Side-chain changes in a minibinder against a PadR domain protein

The target was the transcription regulator PadR N-terminal domain-containing protein from Bacillales.

Target sequence: MEVNPQFKKGVLELCCLFLIQKKDCYGYELANQVSKYIEVAEGAIYPVLRRLVKEEYCSTYLVESNEGPSRKYYQLSVKGEIYLNELISEWNNFTDSVAKLLTEGGSRK

Starting binder sequence: GEEERIERAKRIIERFEPLADVLLDKSWDELEESEDEEKKEQLEQLIERLGILVAIMKVVAKNVENPKAEEIAKALSKILEALIEEFERIAQ

Co-folded model of the target and the binder:
Amino acid sequence: MEVNPQFKKGVLELCCLFLIQKKDCYGYELANQVSKYIEVAEGAIYPVLRRLVKEEYCSTYLVESNEGPSRKYYQLSVKGEIYLNELISEWNNFTDSVAKLLTEGGSRK
Amino acid sequence: GEEERIERAKRIIERFEPLADVLLDKSWDELEESEDEEKKEQLEQLIERLGILVAIMKVVAKNVENPKAEEIAKALSKILEALIEEFERIAQ
Repeated sequence: MEVNPQFKKGVLELCCLFLIQKKDCYGYELANQVSKYIEVAEGAIYPVLRRLVKEEYCSTYLVESNEGPSRKYYQLSVKGEIYLNELISEWNNFTDSVAKLLTEGGSRK
Repeated sequence: GEEERIERAKRIIERFEPLADVLLDKSWDELEESEDEEKKEQLEQLIERLGILVAIMKVVAKNVENPKAEEIAKALSKILEALIEEFERIAQ
């Protein structure tokens, strides 16, 4: 099933929030993990993350490193968890509807 | 030997990652906060080049045993240093 390019922004939000729900993440790490499954420009994740923070779905904190600059970690907020559950539900409903069409809707009489 | 070369390549890649992460984050911050169209265009070009650089380093990281891996990782790191300096000039 081909993913409509118009859904790309919402899909990236879903992917980022899902990964952040599993553990707090930094941007490079998220970009790396998403790129294993979805072809996106390496920098495309950062504006998505900025929007998630601006909308208060995530918060950030800095972790100091002995060997480099501090890392900015993204943490899922309560508001973000609610939003993620809505996104997952919408995704499941969408994919279930398409799957039903593909298995039932093509029948002829 | 080969083991020492591979280890040096791994260390270069490990140091590259946090610097690239910070530069991408800061470049997007500056781009979105700027009202200067020339500055925004410069930042967009920098972000695009940085994205290509990161993509290439990921390939190197998956192939650290390649005899050329250390050489390429060093070259990519020098390019990252230049991009950091370019960002600092743009952000002034």

Every structure and binding effect described here was predicted by computation, not measured.

1. The first mutant changed L to Y at position 19 in the binder's first helix, where leucine had rested against P69 in a target loop. Predicted binding moved upward, and this mutant became the parent sequence, the basis for further changes and comparisons. Y19 covered target G68 as well as P69, while binder R15 gained a hydrogen bond to the backbone of target E67. The broad aromatic ring probably offered the loop more surface to lie against.

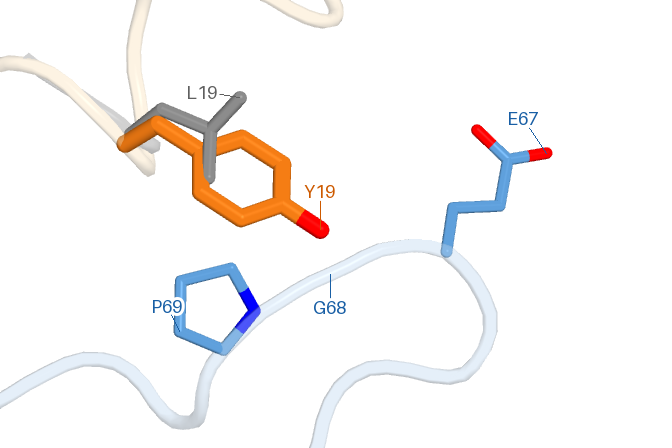
L to Y at position 19, with the old side chain in gray, the new one in orange and target E67, G68 and P69 in blue. The close-ups each come from a single predicted structure, whose polar contacts are dashed; the text counts only contacts that most of the models share.

2. This mutant combined D to F at position 21 with V to F at position 54, in the second helix. D21 had hydrogen-bonded to target Y46 and the backbone of target Y28, while V54 had touched target Y28 and E42. The modelled interaction lost much of its strength against the parent sequence, and both changes were dropped. The binder could not be placed reliably, so no contacts explained the loss, and neither change could be blamed alone.

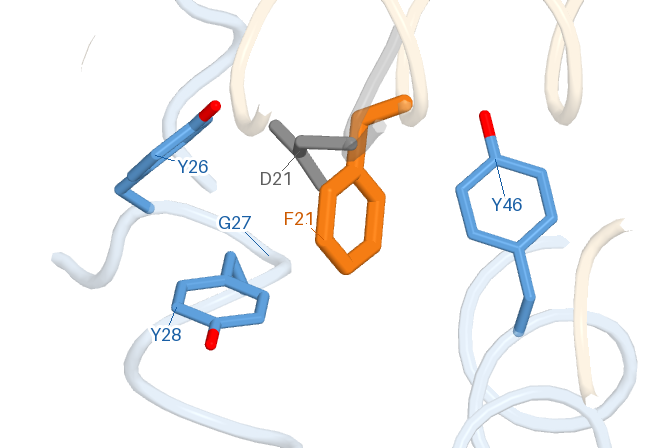
D to F at position 21, with target Y26, G27, Y28 and Y46.

3. P was changed to G at position 18, where proline had lain against target P69 and R71. The change was predicted to stabilize the complex greatly and was carried forward. Glycine only grazed those residues, but the backbone of binder E14 now hydrogen-bonded to target R71, and binder R11 and E14 reached target E67. Binder E17 lost its hold on target Y26. Removing the proline ring probably let the helix settle closer to R71 and the neighboring loop.

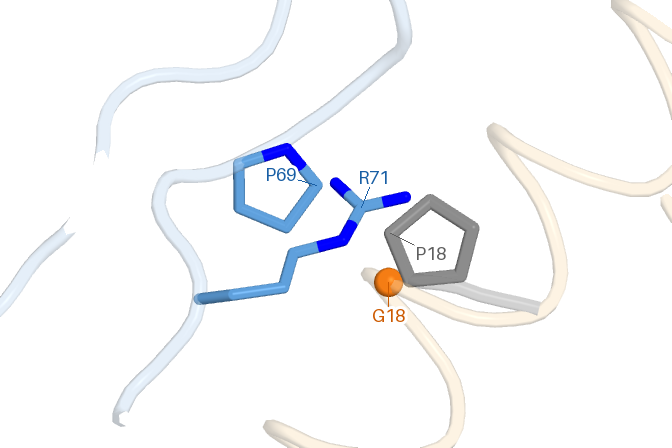
P to G at position 18, with target P69 and R71.

4. V was changed to Q at position 22, another contact with target P69. The computed interaction was left essentially alone, and valine stayed. Glutamine met the same proline, suggesting that its methylene groups could substitute for valine while its amide added little.

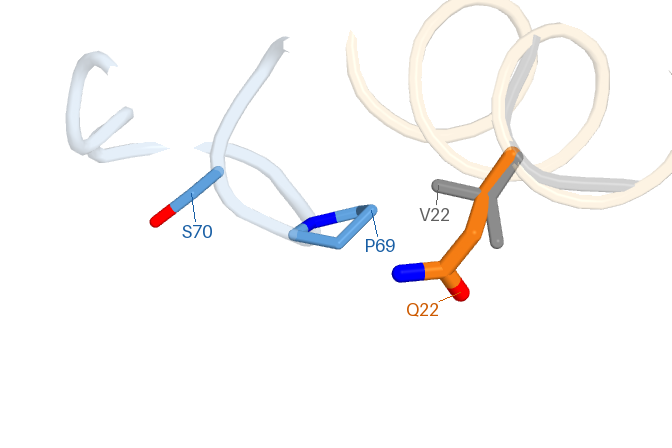
V to Q at position 22, with target P69 and S70.

5. V was changed to M at position 54, which in the parent sequence touched target Y28. The change was predicted to be roughly neutral and was not kept. Methionine reached target E42 as well as Y28, and binder F16 also met Y28. The cost of ordering a flexible side chain may have offset the added contact.

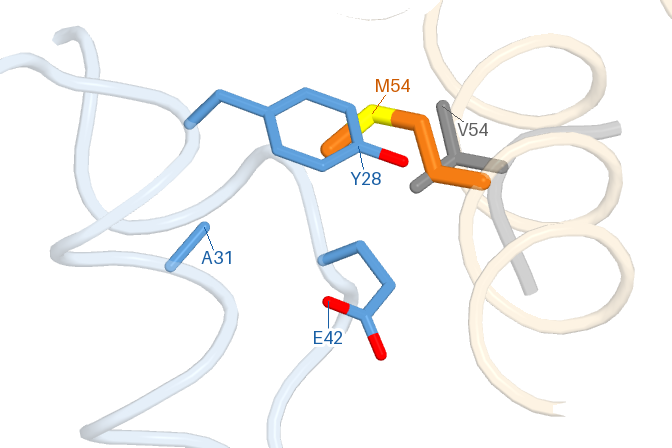
V to M at position 54, with target Y28, A31 and E42.

6. R was changed to P at position 15, where arginine had lain along target E67 and G68. Predicted binding was reduced, so arginine was retained. Proline touched only E67, and binder R11 lost its contact with that residue. Proline lacks a backbone amide hydrogen and may have distorted the helix, besides covering less of the loop.

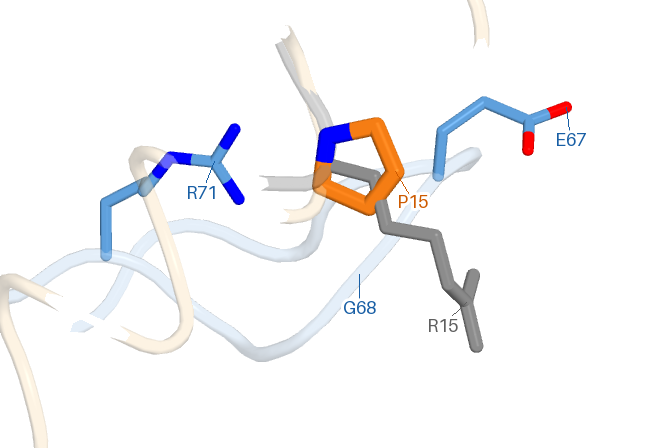
R to P at position 15, with target E67, G68 and R71.

7. V was changed to H at position 54, replacing a nonpolar contact with target Y28. The predicted direction of binding was downward, and the parent sequence stood. Histidine nevertheless formed hydrogen bonds to target Y28, N32 and E42, so the contacts alone did not explain the result. Those bonds may not have repaid the cost of stripping water from the polar groups.

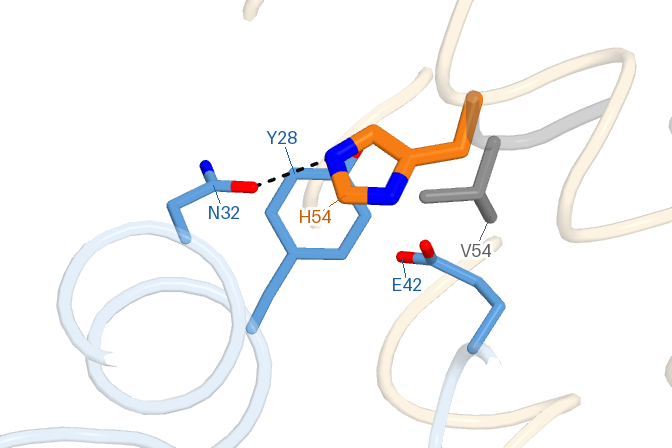
V to H at position 54, with target Y28, N32 and E42.

8. A was changed to V at position 55 in the second helix, where alanine had scarcely reached target E42. The modelled interaction kept about the strength of the parent sequence, which was retained. Valine made fuller contact with E42, but binder L24 lost contact with target G43, perhaps canceling the gain.

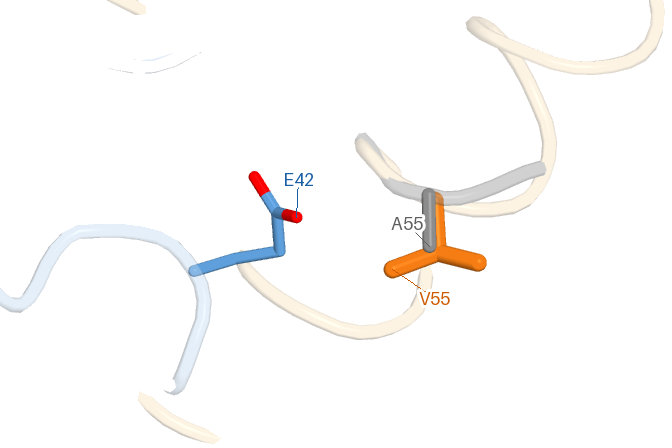
A to V at position 55, with target E42.

9. D was changed to G at position 21. The aspartate had nestled among target Y26, Y28 and Y46, hydrogen-bonding to Y46 and to the target backbone at G27 and Y28. The change was predicted to destabilize the complex severely and was rejected. No dependable bound arrangement emerged, but glycine could not have supplied those side-chain bonds, which probably anchored the helix.

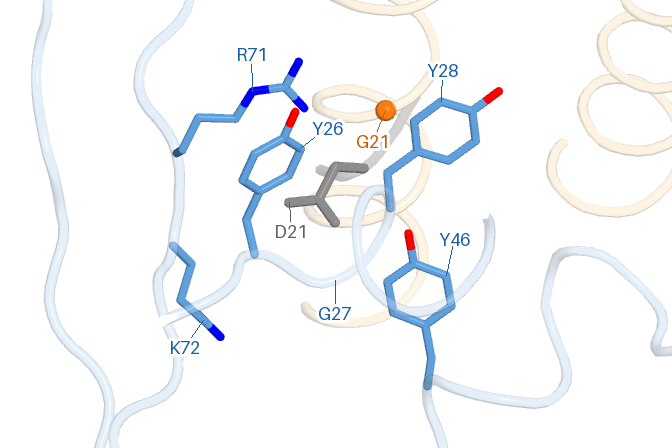
D to G at position 21, with target Y26, G27, Y28 and Y46.

10. This mutant paired L to F at position 24 with D to E at position 29, both in the first helix. L24 had touched target G43 and Y46, and D29 had formed a salt bridge with target R50. The pair strengthened the predicted interaction, and both entered the parent sequence. F24 kept leucine's contacts and added target E42, whereas E29 leaned on R50 without the salt bridge. Broader aromatic packing was a plausible cause, although neither change was tested alone.

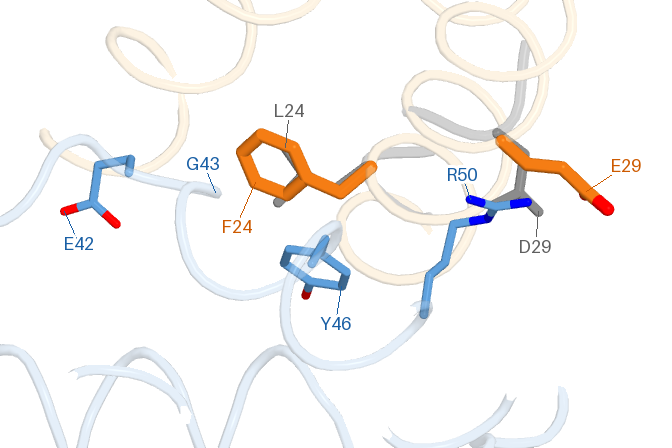
L to F at position 24 and D to E at position 29, with target E42, G43, Y46 and R50.

11. E was changed to S at position 14, where glutamate had touched target E67 and bonded through its own backbone to target R71. The change was computed to be about neutral for binding and was not adopted. Serine preserved both contacts and added a side-chain hydrogen bond to R71. The backbone bond, available to either residue, probably mattered more.

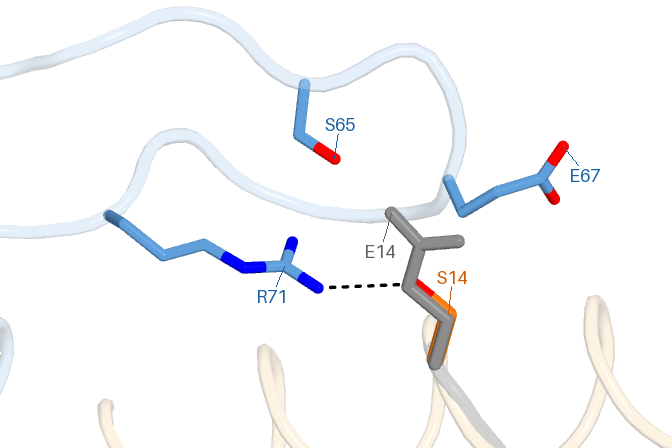
E to S at position 14, with target S65, E67 and R71.

12. G was changed to E at position 18, where glycine had only brushed target P69 and R71. Expected binding fell, and glycine stayed. Glutamate contacted both residues and formed a salt bridge with R71, but binder E14 lost its backbone bond to R71, and binder R11 and E14 parted from target E67. The side chain apparently displaced contacts worth more than those it made.

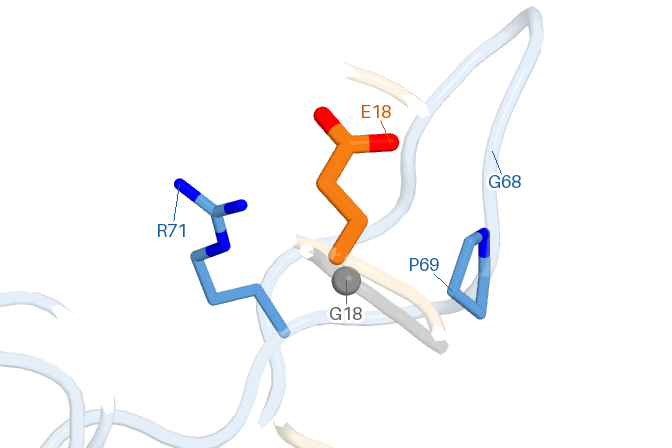
G to E at position 18, with target G68, P69 and R71.

13. E was changed to D at position 33, which had made only marginal contact with target R50. Predicted binding moved neither clearly up nor down, and the parent sequence was kept. Aspartate formed a salt bridge with R50, which may have added little because binder E32 already paired with that arginine.

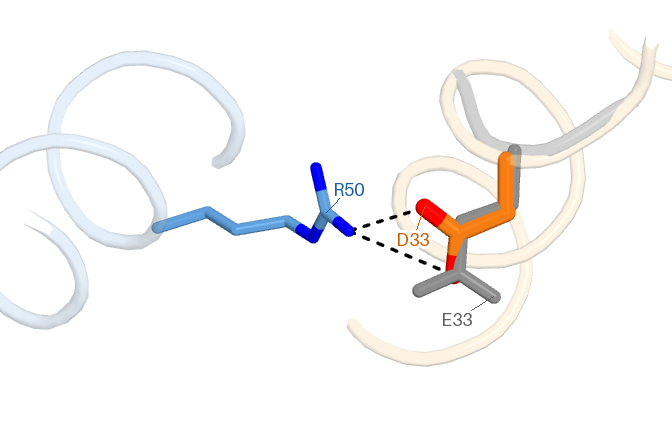
E to D at position 33, with target R50.

14. This mutant combined G to W at position 18 with D to I at position 21. G18 had skimmed target P69 and R71, while D21 had hydrogen-bonded to target G27, Y28 and Y46. The modelled interaction was far weaker than that of the parent sequence, and neither change was kept. The binder shifted, with W18 against target S65, G68, P69 and R71, and I21 against target Y26, Y28 and R71. The aspartate's hydrogen bonds vanished, as did the backbone bond from binder E14 to target R71. Either change could have contributed.

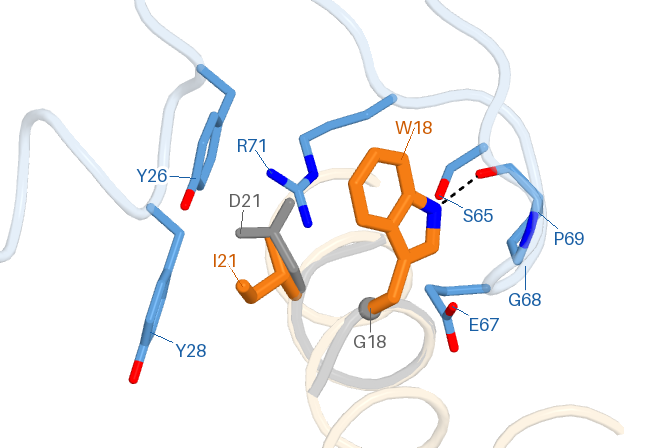
G to W at position 18 and D to I at position 21, with the old binder laid onto the new pose beside target Y26, Y28, P69 and R71.

15. D was changed to Y at position 21, replacing the carboxylate held by target Y46 and the backbone of target G27 and Y28. The change greatly destabilized the predicted complex and was discarded. Tyrosine lay against target Y26, G27, Y46 and K72 and hydrogen-bonded to target Y74, but made none of the original hydrogen bonds. Binder A20 also lost target Y28. A large ring seemed a poor replacement for a compact acceptor of several bonds.

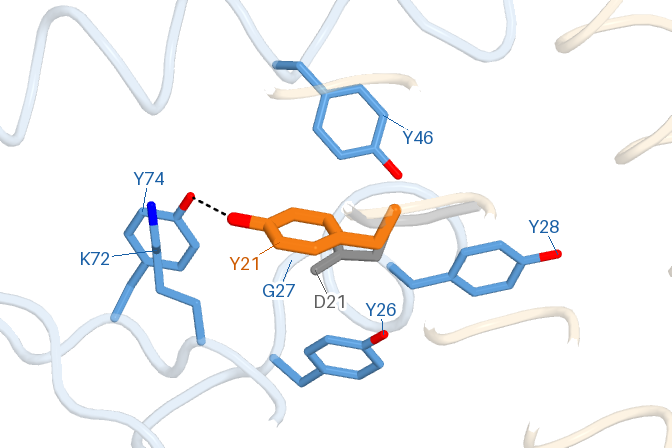
D to Y at position 21, with target Y26, G27, Y28, Y46, K72 and Y74.

16. This mutant joined F to N at position 24 with K to M at position 58, in the second helix. F24 had covered target E42, G43 and Y46, while K58 had made a hydrogen bond to target N32 and a salt bridge with E42. The pair sharply weakened the computed interaction and was not carried forward. N24 retained only Y46, and M58 touched target Y28, A31, N32 and E42 without polar bonds. Lost aromatic packing, lost charge pairing or both may have been responsible.

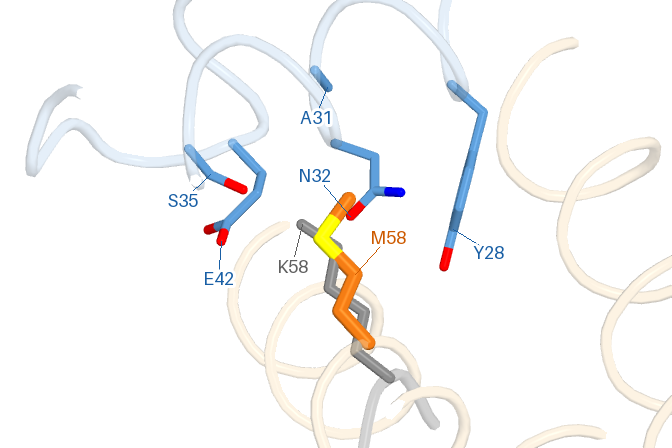
K to M at position 58, with target Y28, A31, N32, S35 and E42.

17. G was changed to I at position 18, at the edge of contact with target P69 and R71. The change was predicted to be detrimental to binding and was rejected. Isoleucine touched target E67, G68, P69 and R71, yet binder E14 lost its backbone bond to R71, and binder R11 and E14 lost E67. Glutamate had caused the same losses, which pointed to bulk rather than charge as the problem.

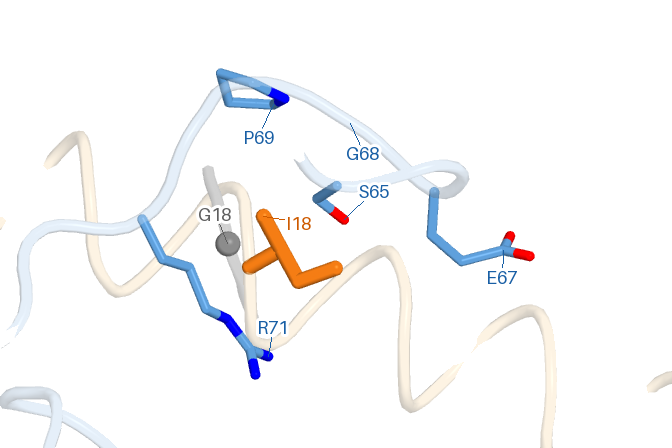
G to I at position 18, with target E67, G68, P69 and R71.

18. D was changed to Q at position 25, where aspartate had touched target Y46 and formed a salt bridge with target K72. Predicted binding was essentially unchanged, and aspartate remained. Glutamine kept the Y46 contact and hydrogen-bonded to K72, suggesting that a neutral polar partner could serve this lysine about equally well.

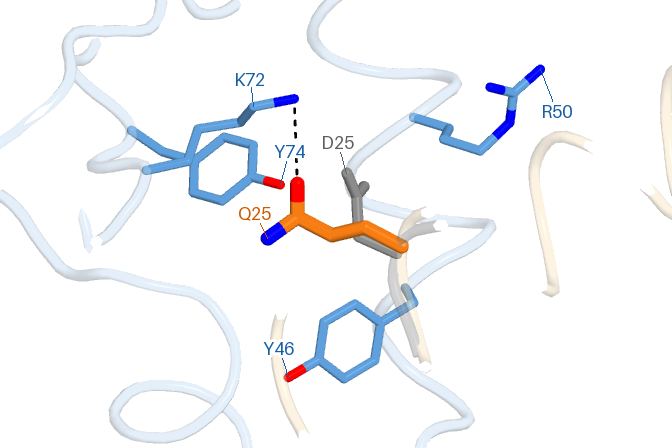
D to Q at position 25, with target Y46, R50, K72 and Y74.

19. D was changed to G at position 21 in the parent sequence that now carried F24 and E29. Here too, aspartate had bonded to target G27, Y28 and Y46. Predicted binding moved steeply downward, and the change was dropped. Glycine hardly reached Y28 and Y46, and the rest of the interface apparently could not compensate for the missing carboxylate.

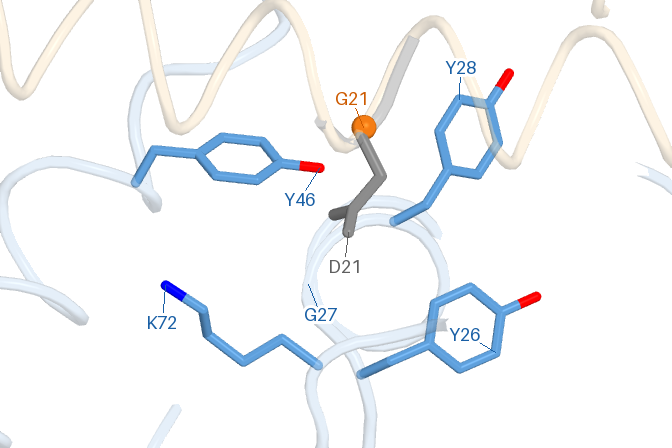
D to G at position 21, with target Y26, G27, Y28, Y46 and K72.

The best design in the series was mutant 10, which was predicted to bind far better than the start. It carried P to G at position 18, L to Y at position 19, L to F at position 24 and D to E at position 29.

Final binder sequence: GEEERIERAKRIIERFEGYADVLFDKSWEELEESEDEEKKEQLEQLIERLGILVAIMKVVAKNVENPKAEEIAKALSKILEALIEEFERIAQ

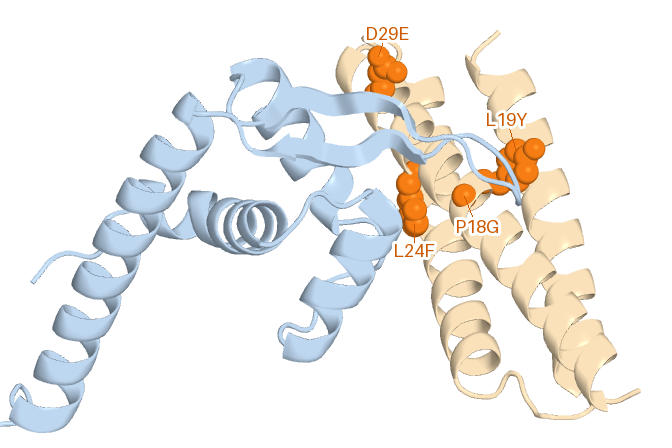
The whole final complex, with the target in pale blue, the binder in pale orange and the side chains that differ from the start as orange spheres.

Above all, the predictions favored aspartate at binder position 21, bonded to target Y46 and the backbone of target G27 and Y28. Every mutant that replaced it fared far worse. Beside the target loop from E67 to P69, they favored glycine at binder position 18, tyrosine at 19 and arginine over proline at 15. Glycine appeared to leave room for the binder backbone to bond with target R71.

Farther along, the favored binder placed aromatic F24 and W28 against target G43 and Y46, a polar residue at 25 beside target K72, and acidic E29 and E32 near target R50. Its second helix offered a nonpolar residue at 54 to target Y28, and K58 to target N32 and E42. Support for binder F24, E29 and K58 came only from paired changes, and W28 and E32 were never varied. The changes tried at binder positions 14, 22, 25, 33 and 55 made little difference. The predictions argued against losing the carboxylate at 21, adding bulk at 18 or placing histidine at 54, even when the replacement made new contacts of its own.